# Mutating a minibinder against a 4-fold beta flower protein

Our target was a 4-fold beta flower domain-containing protein from a Chloroflexota bacterium.

Target sequence: MAKKKRKERPGYIWNTYGDWCATLVDGHIWDLRGNWIGWIDENRDVYKADGEWIGTLSRDMRILRKRTARSRALQEHIPETPPKPELPARATLPPSFAELTYSEIDVLEEDPQAFQRISDLKKDMD

Starting binder, 64 residues: ETEEEREYLIERLRRIIRKRMEKLRQGQVPRYVKPEYAQQARIVRAKFPELSDLIDEFEELLSQ

Every structure and outcome here came from computation, and none from experiment.

## 1. L9M, Y32H and P35A

With L9M, Y32H and P35A, predicted affinity for the target increased over the starting design. On the binder's first helix, Leu9 had only grazed the target, whereas the longer, flexible Met9 settled against target Thr101 and Tyr102. On the second helix, His32 gave up the tyrosine's contact with target Leu93, and position 35 stayed clear of the target.

Elsewhere, binder Arg20 gained a salt bridge to target Glu99, and binder Arg12 hydrogen-bonded to the backbone of target Thr101, though it also neared the like-charged target Arg67. Methionine's fit was a plausible explanation, but the mutations arrived together. This variant became the parent sequence, our reference for what followed.

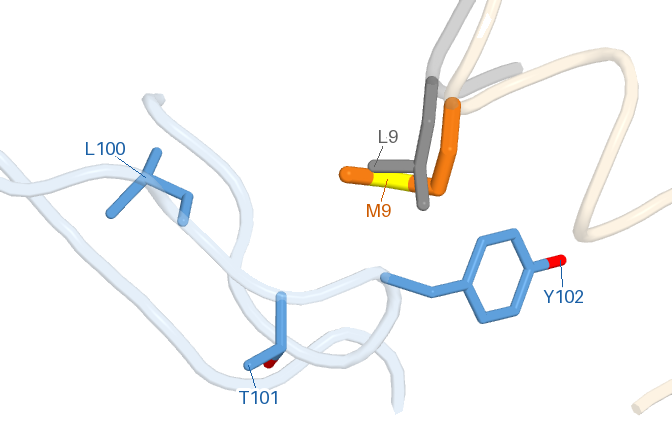
L9M beside target Leu100, Thr101 and Tyr102, with the old side chain gray, the new one orange and target residues blue. In every panel, a dashed line is a polar contact in that particular model; the text counts only contacts that most of the models share.

## 2. E5D, R12F and R15M

Evaluating E5D, R12F and R15M suggested far poorer binding, and the complex could not be modelled reliably. In the parent sequence, Arg12 and Arg15 both formed salt bridges to target Glu109, while Glu5 lay against target Tyr102. Neither phenylalanine nor methionine could pair with a carboxylate, so lost charge was a likely contributor. We kept the parent sequence.

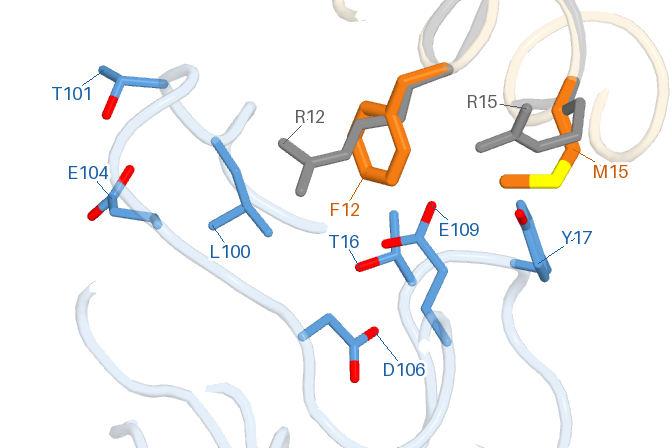
R12F and R15M overlaid on the parent's pose, near target Tyr17, Leu100 and Glu109.

## 3. E5I, I16N and K19Y

With E5I, I16N and K19Y, the complex was predicted to form far less readily, and no dependable arrangement emerged. Besides altering position 5, this variant put a polar amide where Ile16 had rested on target Thr16 and Tyr17. It also removed the charge that paired Lys19 with target Asp19. Any of these could have mattered, and none was kept.

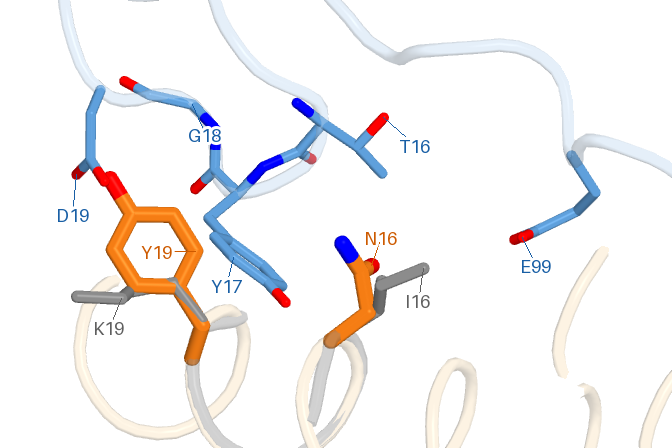
I16N and K19Y overlaid on the parent's pose, near target Thr16, Tyr17 and Asp19.

## 4. E5M, L13N and K19E

Following E5M, L13N and K19E, computed affinity fell sharply, and the binder's placement became uncertain. Binder Leu13 had only brushed target Glu99, but position 19 faced target Asp19, where a glutamate would be expected to turn attraction into repulsion. With Glu5 also replaced beside target Tyr102, we could not single out a cause. The parent sequence stood.

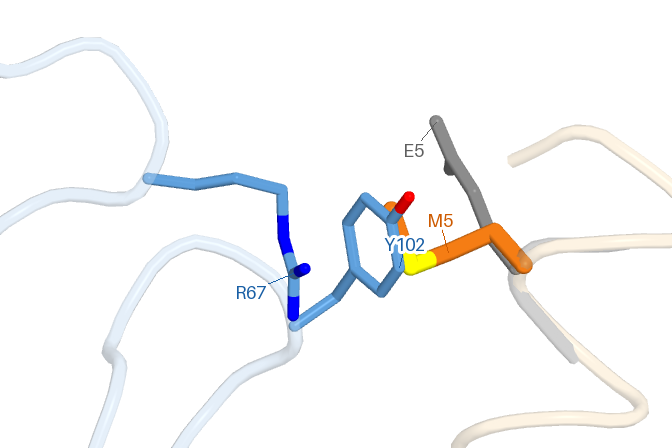
E5M overlaid on the parent's pose, near target Arg67 and Tyr102.

## 5. E5F and Y8V

Modelling E5F and Y8V pointed to much weaker binding, with no trustworthy complex. Binder Glu5 and Tyr8, a helical turn apart, had both met target Tyr102, and Tyr8 also lay against target Arg67. A short valine probably could not cover the same surface, and adding a ring at position 5 did not make up for it. Both mutations were dropped.

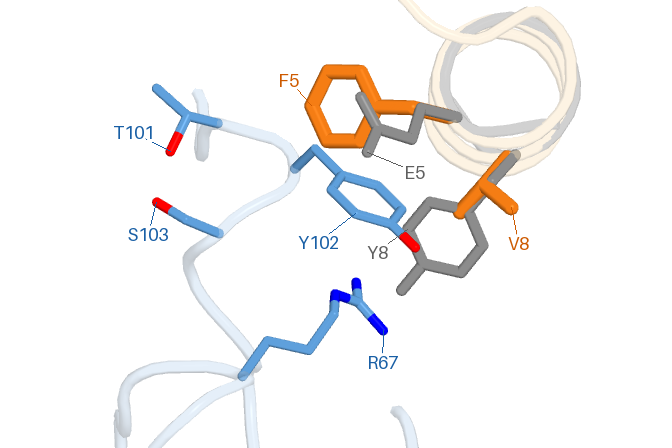
Y8V and E5F overlaid on the parent's pose, near target Arg67, Thr101 and Tyr102.

## 6. E5Y and P30D

A binder carrying E5Y and P30D was expected to form its complex far less readily, and it could not be placed with confidence. Tyr5 added bulk beside target Tyr102, while Asp30 put a charge where a loop proline had leaned on the nonpolar target Leu93. Every Glu5 replacement so far had fared poorly, but always alongside other mutations. This pair was also set aside.

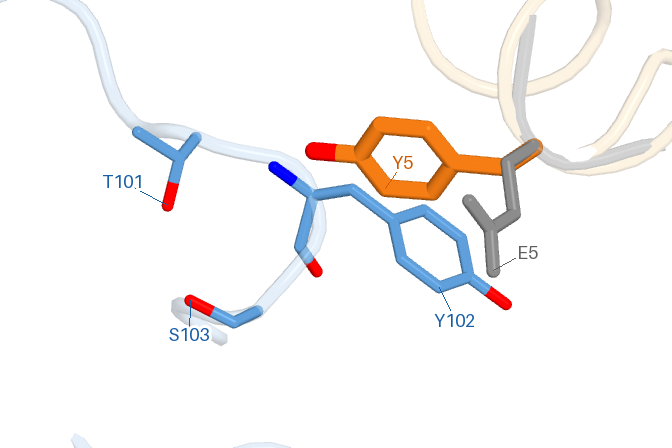
E5Y overlaid on the parent's pose, near target Thr101, Tyr102 and Ser103.

## 7. E36F and Q40Y

After E36F and Q40Y, predicted affinity dropped steeply. On the binder's second helix, Glu36 and Gln40 had hydrogen-bonded to target Ser96, and Gln40 also to the backbone of target Phe97. Phe36 still touched the serine but offered no hydrogen bond, and Tyr40 made no lasting contact. Target Glu99 also switched partners, from binder Arg20 to Lys47. This stretch of loop apparently preferred polar partners, and we retained the parent sequence.

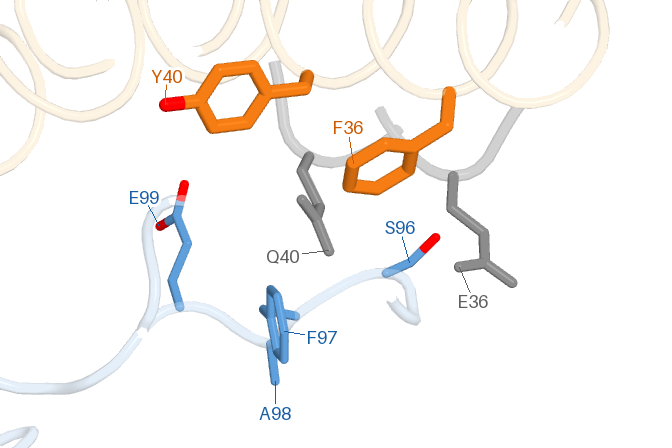
Q40Y and E36F near target Ser96, Phe97, Ala98 and Glu99.

## 8. L13A and K23H

Evaluating L13A and K23H suggested far better binding. Ala13 lost the leucine's marginal contact with target Glu99. Lys23 had rested on target Gly18, whereas His23 lay against target Leu93 and Pro94, a nonpolar surface that could suit a ring better than a charged chain.

The whole binder shifted. Its Tyr8 moved from target Arg67 to Glu110, and its Lys19 nestled against target Asp19. Binder Arg12 gave up its bond to the target's Thr101 backbone, but met target Thr16 and escaped the like charge of Arg67. Either mutation might have driven this rearrangement, and both entered the new parent sequence.

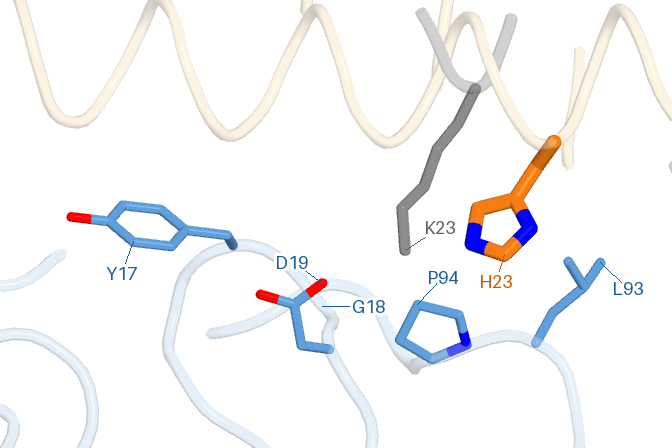
K23H near target Gly18, Asp19, Leu93 and Pro94.

## 9. E11K

With E11K, the complex was predicted to form about as readily as the parent's. Although position 11 sat on the binding helix, neither glutamate nor lysine engaged the target there, which probably explained why a full charge reversal mattered so little. The parent sequence was unchanged.

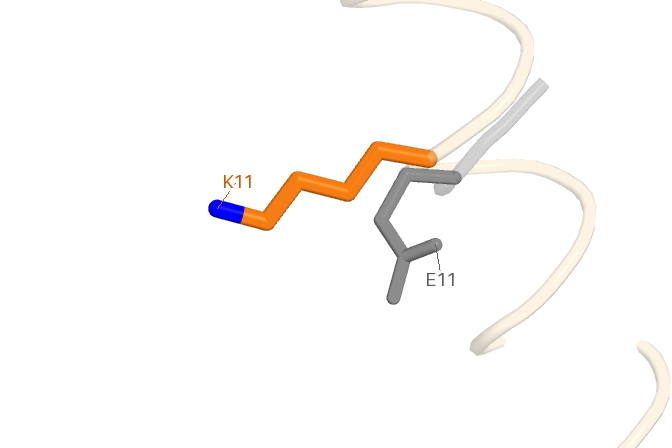
E11K, with no target residue close enough to draw.

## 10. Y8V, M9A and Q28W

Following Y8V, M9A and Q28W, computed affinity decreased greatly, and no reliable binding mode remained. Binder Tyr8 and Met9 had both contacted target Tyr102, with the Tyr8 hydroxyl also bonding to target Glu110. Shrinking both probably left this patch poorly covered, although the bulky Trp28, in a loop that had skimmed target Leu93, could have contributed too. We carried none forward.

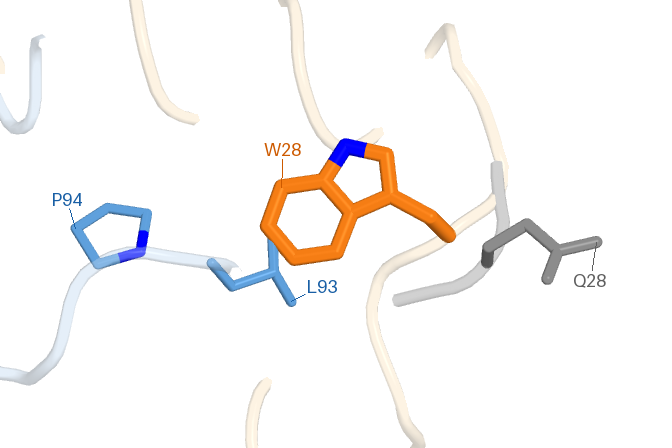
Q28W overlaid on the parent's pose, near target Leu93 and Pro94.

## 11. E60R

Modelling E60R suggested essentially unchanged binding. This position lay on the binder's third helix and made no sustained contact with the target before or after. As at position 11, reversing a charge outside the interface seemed to matter little, and the parent sequence stayed.

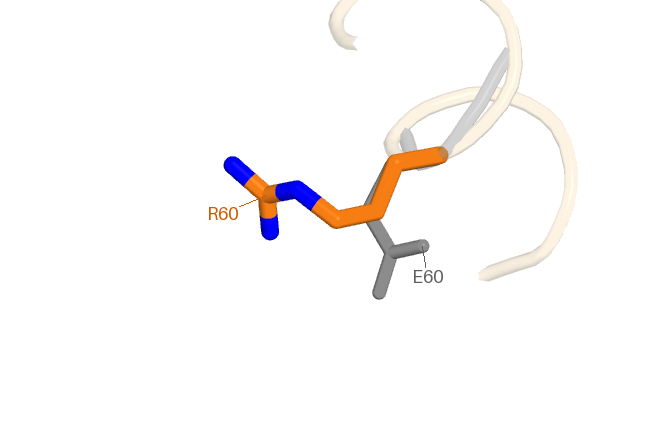
E60R, with no target residue within drawing range.

## 12. Y8L, R12K and K47A

With Y8L, R12K and K47A, the complex was expected to form much less readily, and its geometry was left in doubt. Leu8 lacked the hydroxyl that had reached target Glu110, and Ala47 could not keep the salt bridge to target Glu99. Lys12 preserved a charge but lost the broad guanidinium of an arginine that had spanned target Thr16, Tyr17, Leu100 and Glu109. The variant was discarded.

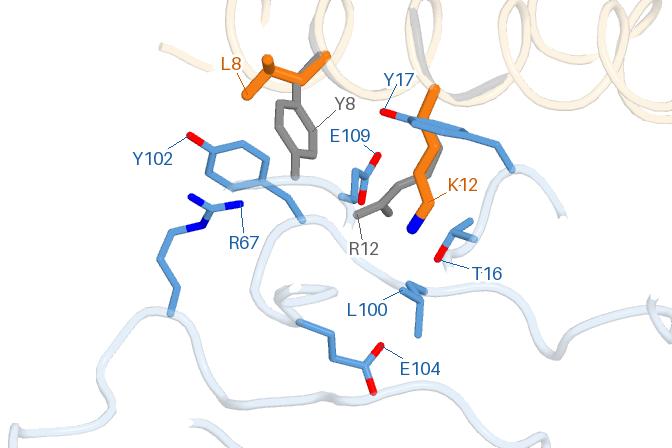
R12K and Y8L overlaid on the parent's pose, near target Tyr17, Leu100, Tyr102 and Glu109.

## 13. R12M, H23Y and V33Y

After R12M, H23Y and V33Y, predicted affinity fell heavily, without a credible model of the complex. Met12 offered a long chain but no charge for target Glu109. Binder His23 and Val33 had both touched target Leu93, and two tyrosines may have crowded that spot. We stayed with the parent sequence.

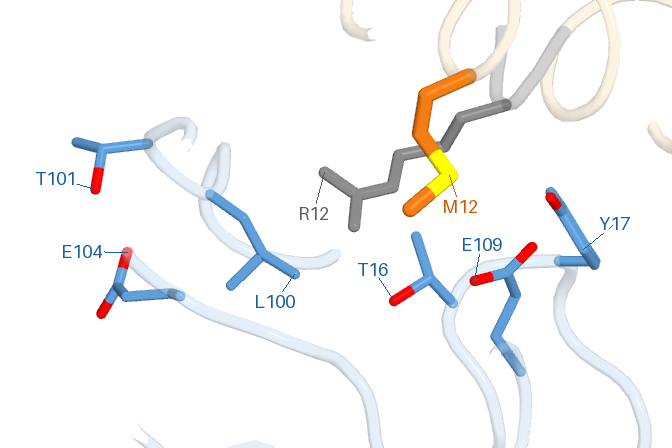
R12M near target Thr16, Tyr17, Leu100 and Glu109.

## 14. R20Y and Q28L

Evaluating R20Y and Q28L indicated far poorer binding. Binder Arg20 had only just reached target Ser96, and Tyr20 made no persistent contact. Leu28 skimmed target Leu93 much as the glutamine had. Binder Lys19 lost its snug fit against target Asp19, but these modest changes did not explain so large an effect. Neither mutation was kept.

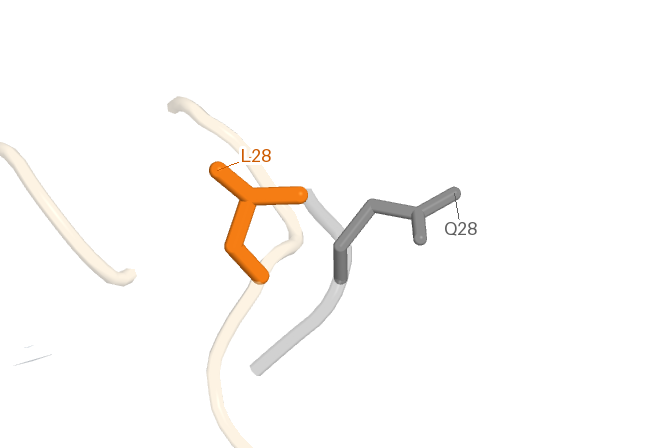
Q28L, with no target residue near enough to show.

## 15. E5G and R12K

With E5G and R12K, the complex was predicted to form far less readily, and the binder found no convincing position. Gly5 removed the side chain beside target Tyr102 and may have loosened the helix. Lys12 again appeared in a poor variant, hinting that target Glu109 and its neighbors needed arginine's shape as well as its charge, though R12K was never tested alone. The parent sequence remained.

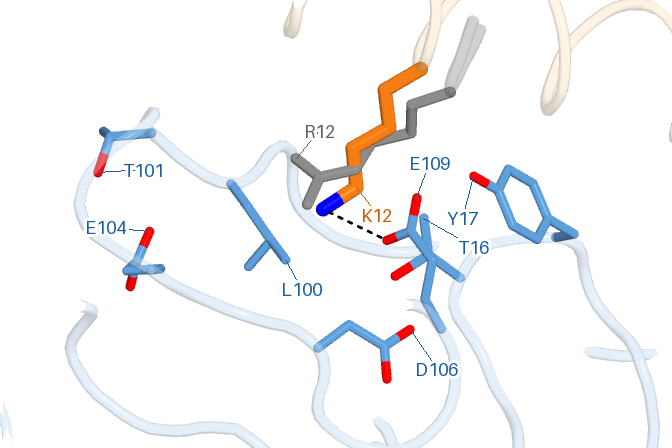
R12K near target Thr16, Leu100, Glu104 and Glu109.

## 16. R12A, E36L and K47T

Following R12A, E36L and K47T, computed affinity decreased sharply, and the complex could not be confidently built. Each mutation removed a polar link to the target: Arg12 to Glu109, Glu36 to Ser96, and Lys47 to Glu99. Alanine also stripped away the arginine's broad surface contact. The losses probably compounded, and we kept none of these mutations.

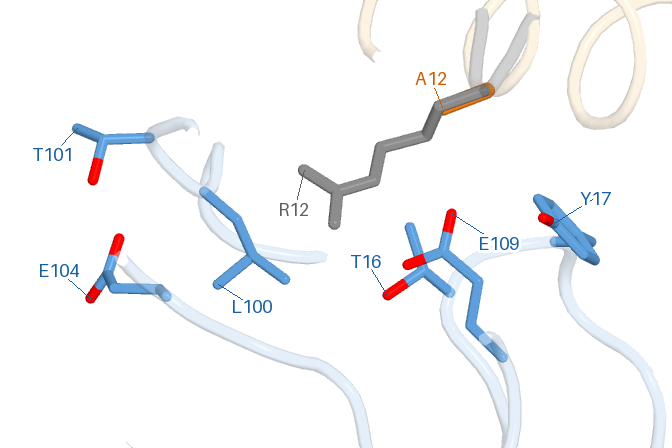
R12A overlaid on the parent's pose, near target Thr16, Tyr17, Leu100 and Glu109.

## 17. I10R and R20I

Modelling I10R and R20I suggested much weaker binding. Neither new residue held contact with the target. Binder Arg15 gained a hydrogen bond to target Tyr17, while binder Lys19 again lost its close fit against target Asp19. Both variants lacking Arg20 shared that loss, so the arginine may have helped indirectly, but the contacts left the size of the drop unexplained. The parent sequence was retained.

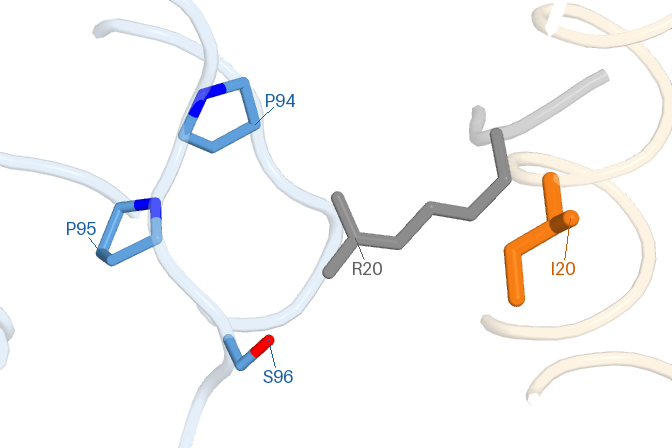
R20I near target Pro94, Pro95 and Ser96.

## 18. H23L

With H23L alone, the complex was predicted to form more readily. Leu23 met the same target residues as the histidine, Leu93 and Pro94, and its fully nonpolar side chain probably matched them better. Binder Arg12 also gained a hydrogen bond to the backbone of target Glu104. Here the improvement could be assigned to a single mutation, which we carried forward.

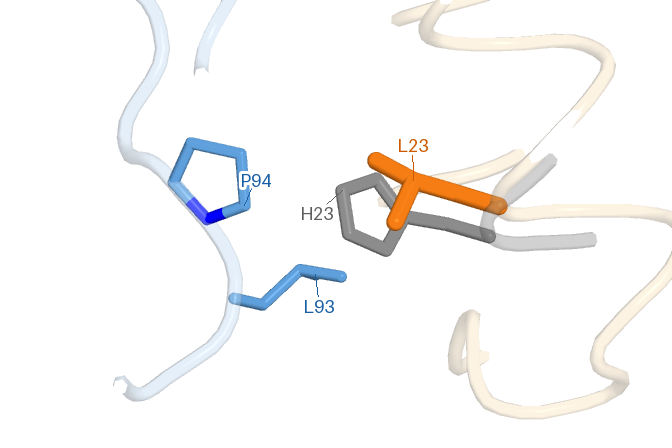
H23L beside target Leu93 and Pro94.

## What the predictions favored

That last variant was the best overall, combining L9M, L13A, K23L, Y32H and P35A. Its interface was confidently modelled, and its predicted binding was far better than the starting design's.

Final binder: ETEEEREYMIERARRIIRKRMELLRQGQVPRHVKAEYAQQARIVRAKFPELSDLIDEFEELLSQ

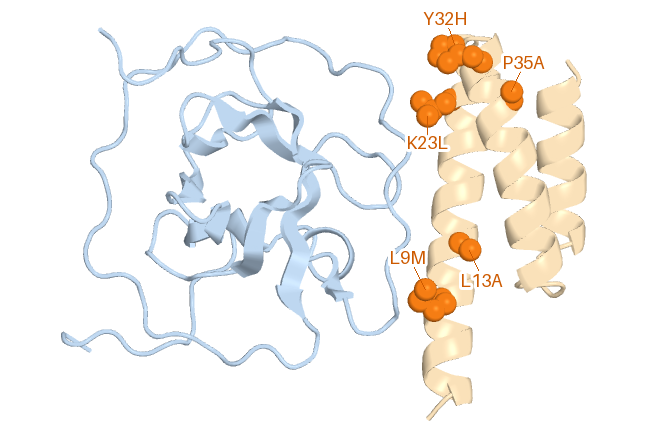
The final complex, with the target pale blue, the binder pale orange and side chains that differ from the start as orange spheres.

The predictions favored an interface carried mainly by the binder's first helix. At one end, Glu5, Tyr8 and a long, nonpolar Met9 surrounded target Tyr102, with the Tyr8 hydroxyl bonding to target Glu110. In the middle, Arg12 paired with target Glu109, Arg15 and the nonpolar Ile16 covered target Tyr17, and a positive Lys19 met target Asp19. At the far end, target Leu93 and Pro94 favored leucine at position 23, with binder Val33 also against Leu93. The second helix added polar links, from Glu36 to target Ser96 and from Lys47 to target Glu99.

The models argued against replacing Glu5, Arg12 or Arg20, shrinking Tyr8, removing the positive charge at 19, or putting aromatics at 36 and 40. Those warnings all came from combined mutations, so each was tentative for any one position. Charge reversals at 11 and 60 made little predicted difference, and the best-isolated gain came from giving the target's Leu93 and Pro94 a nonpolar partner of moderate size.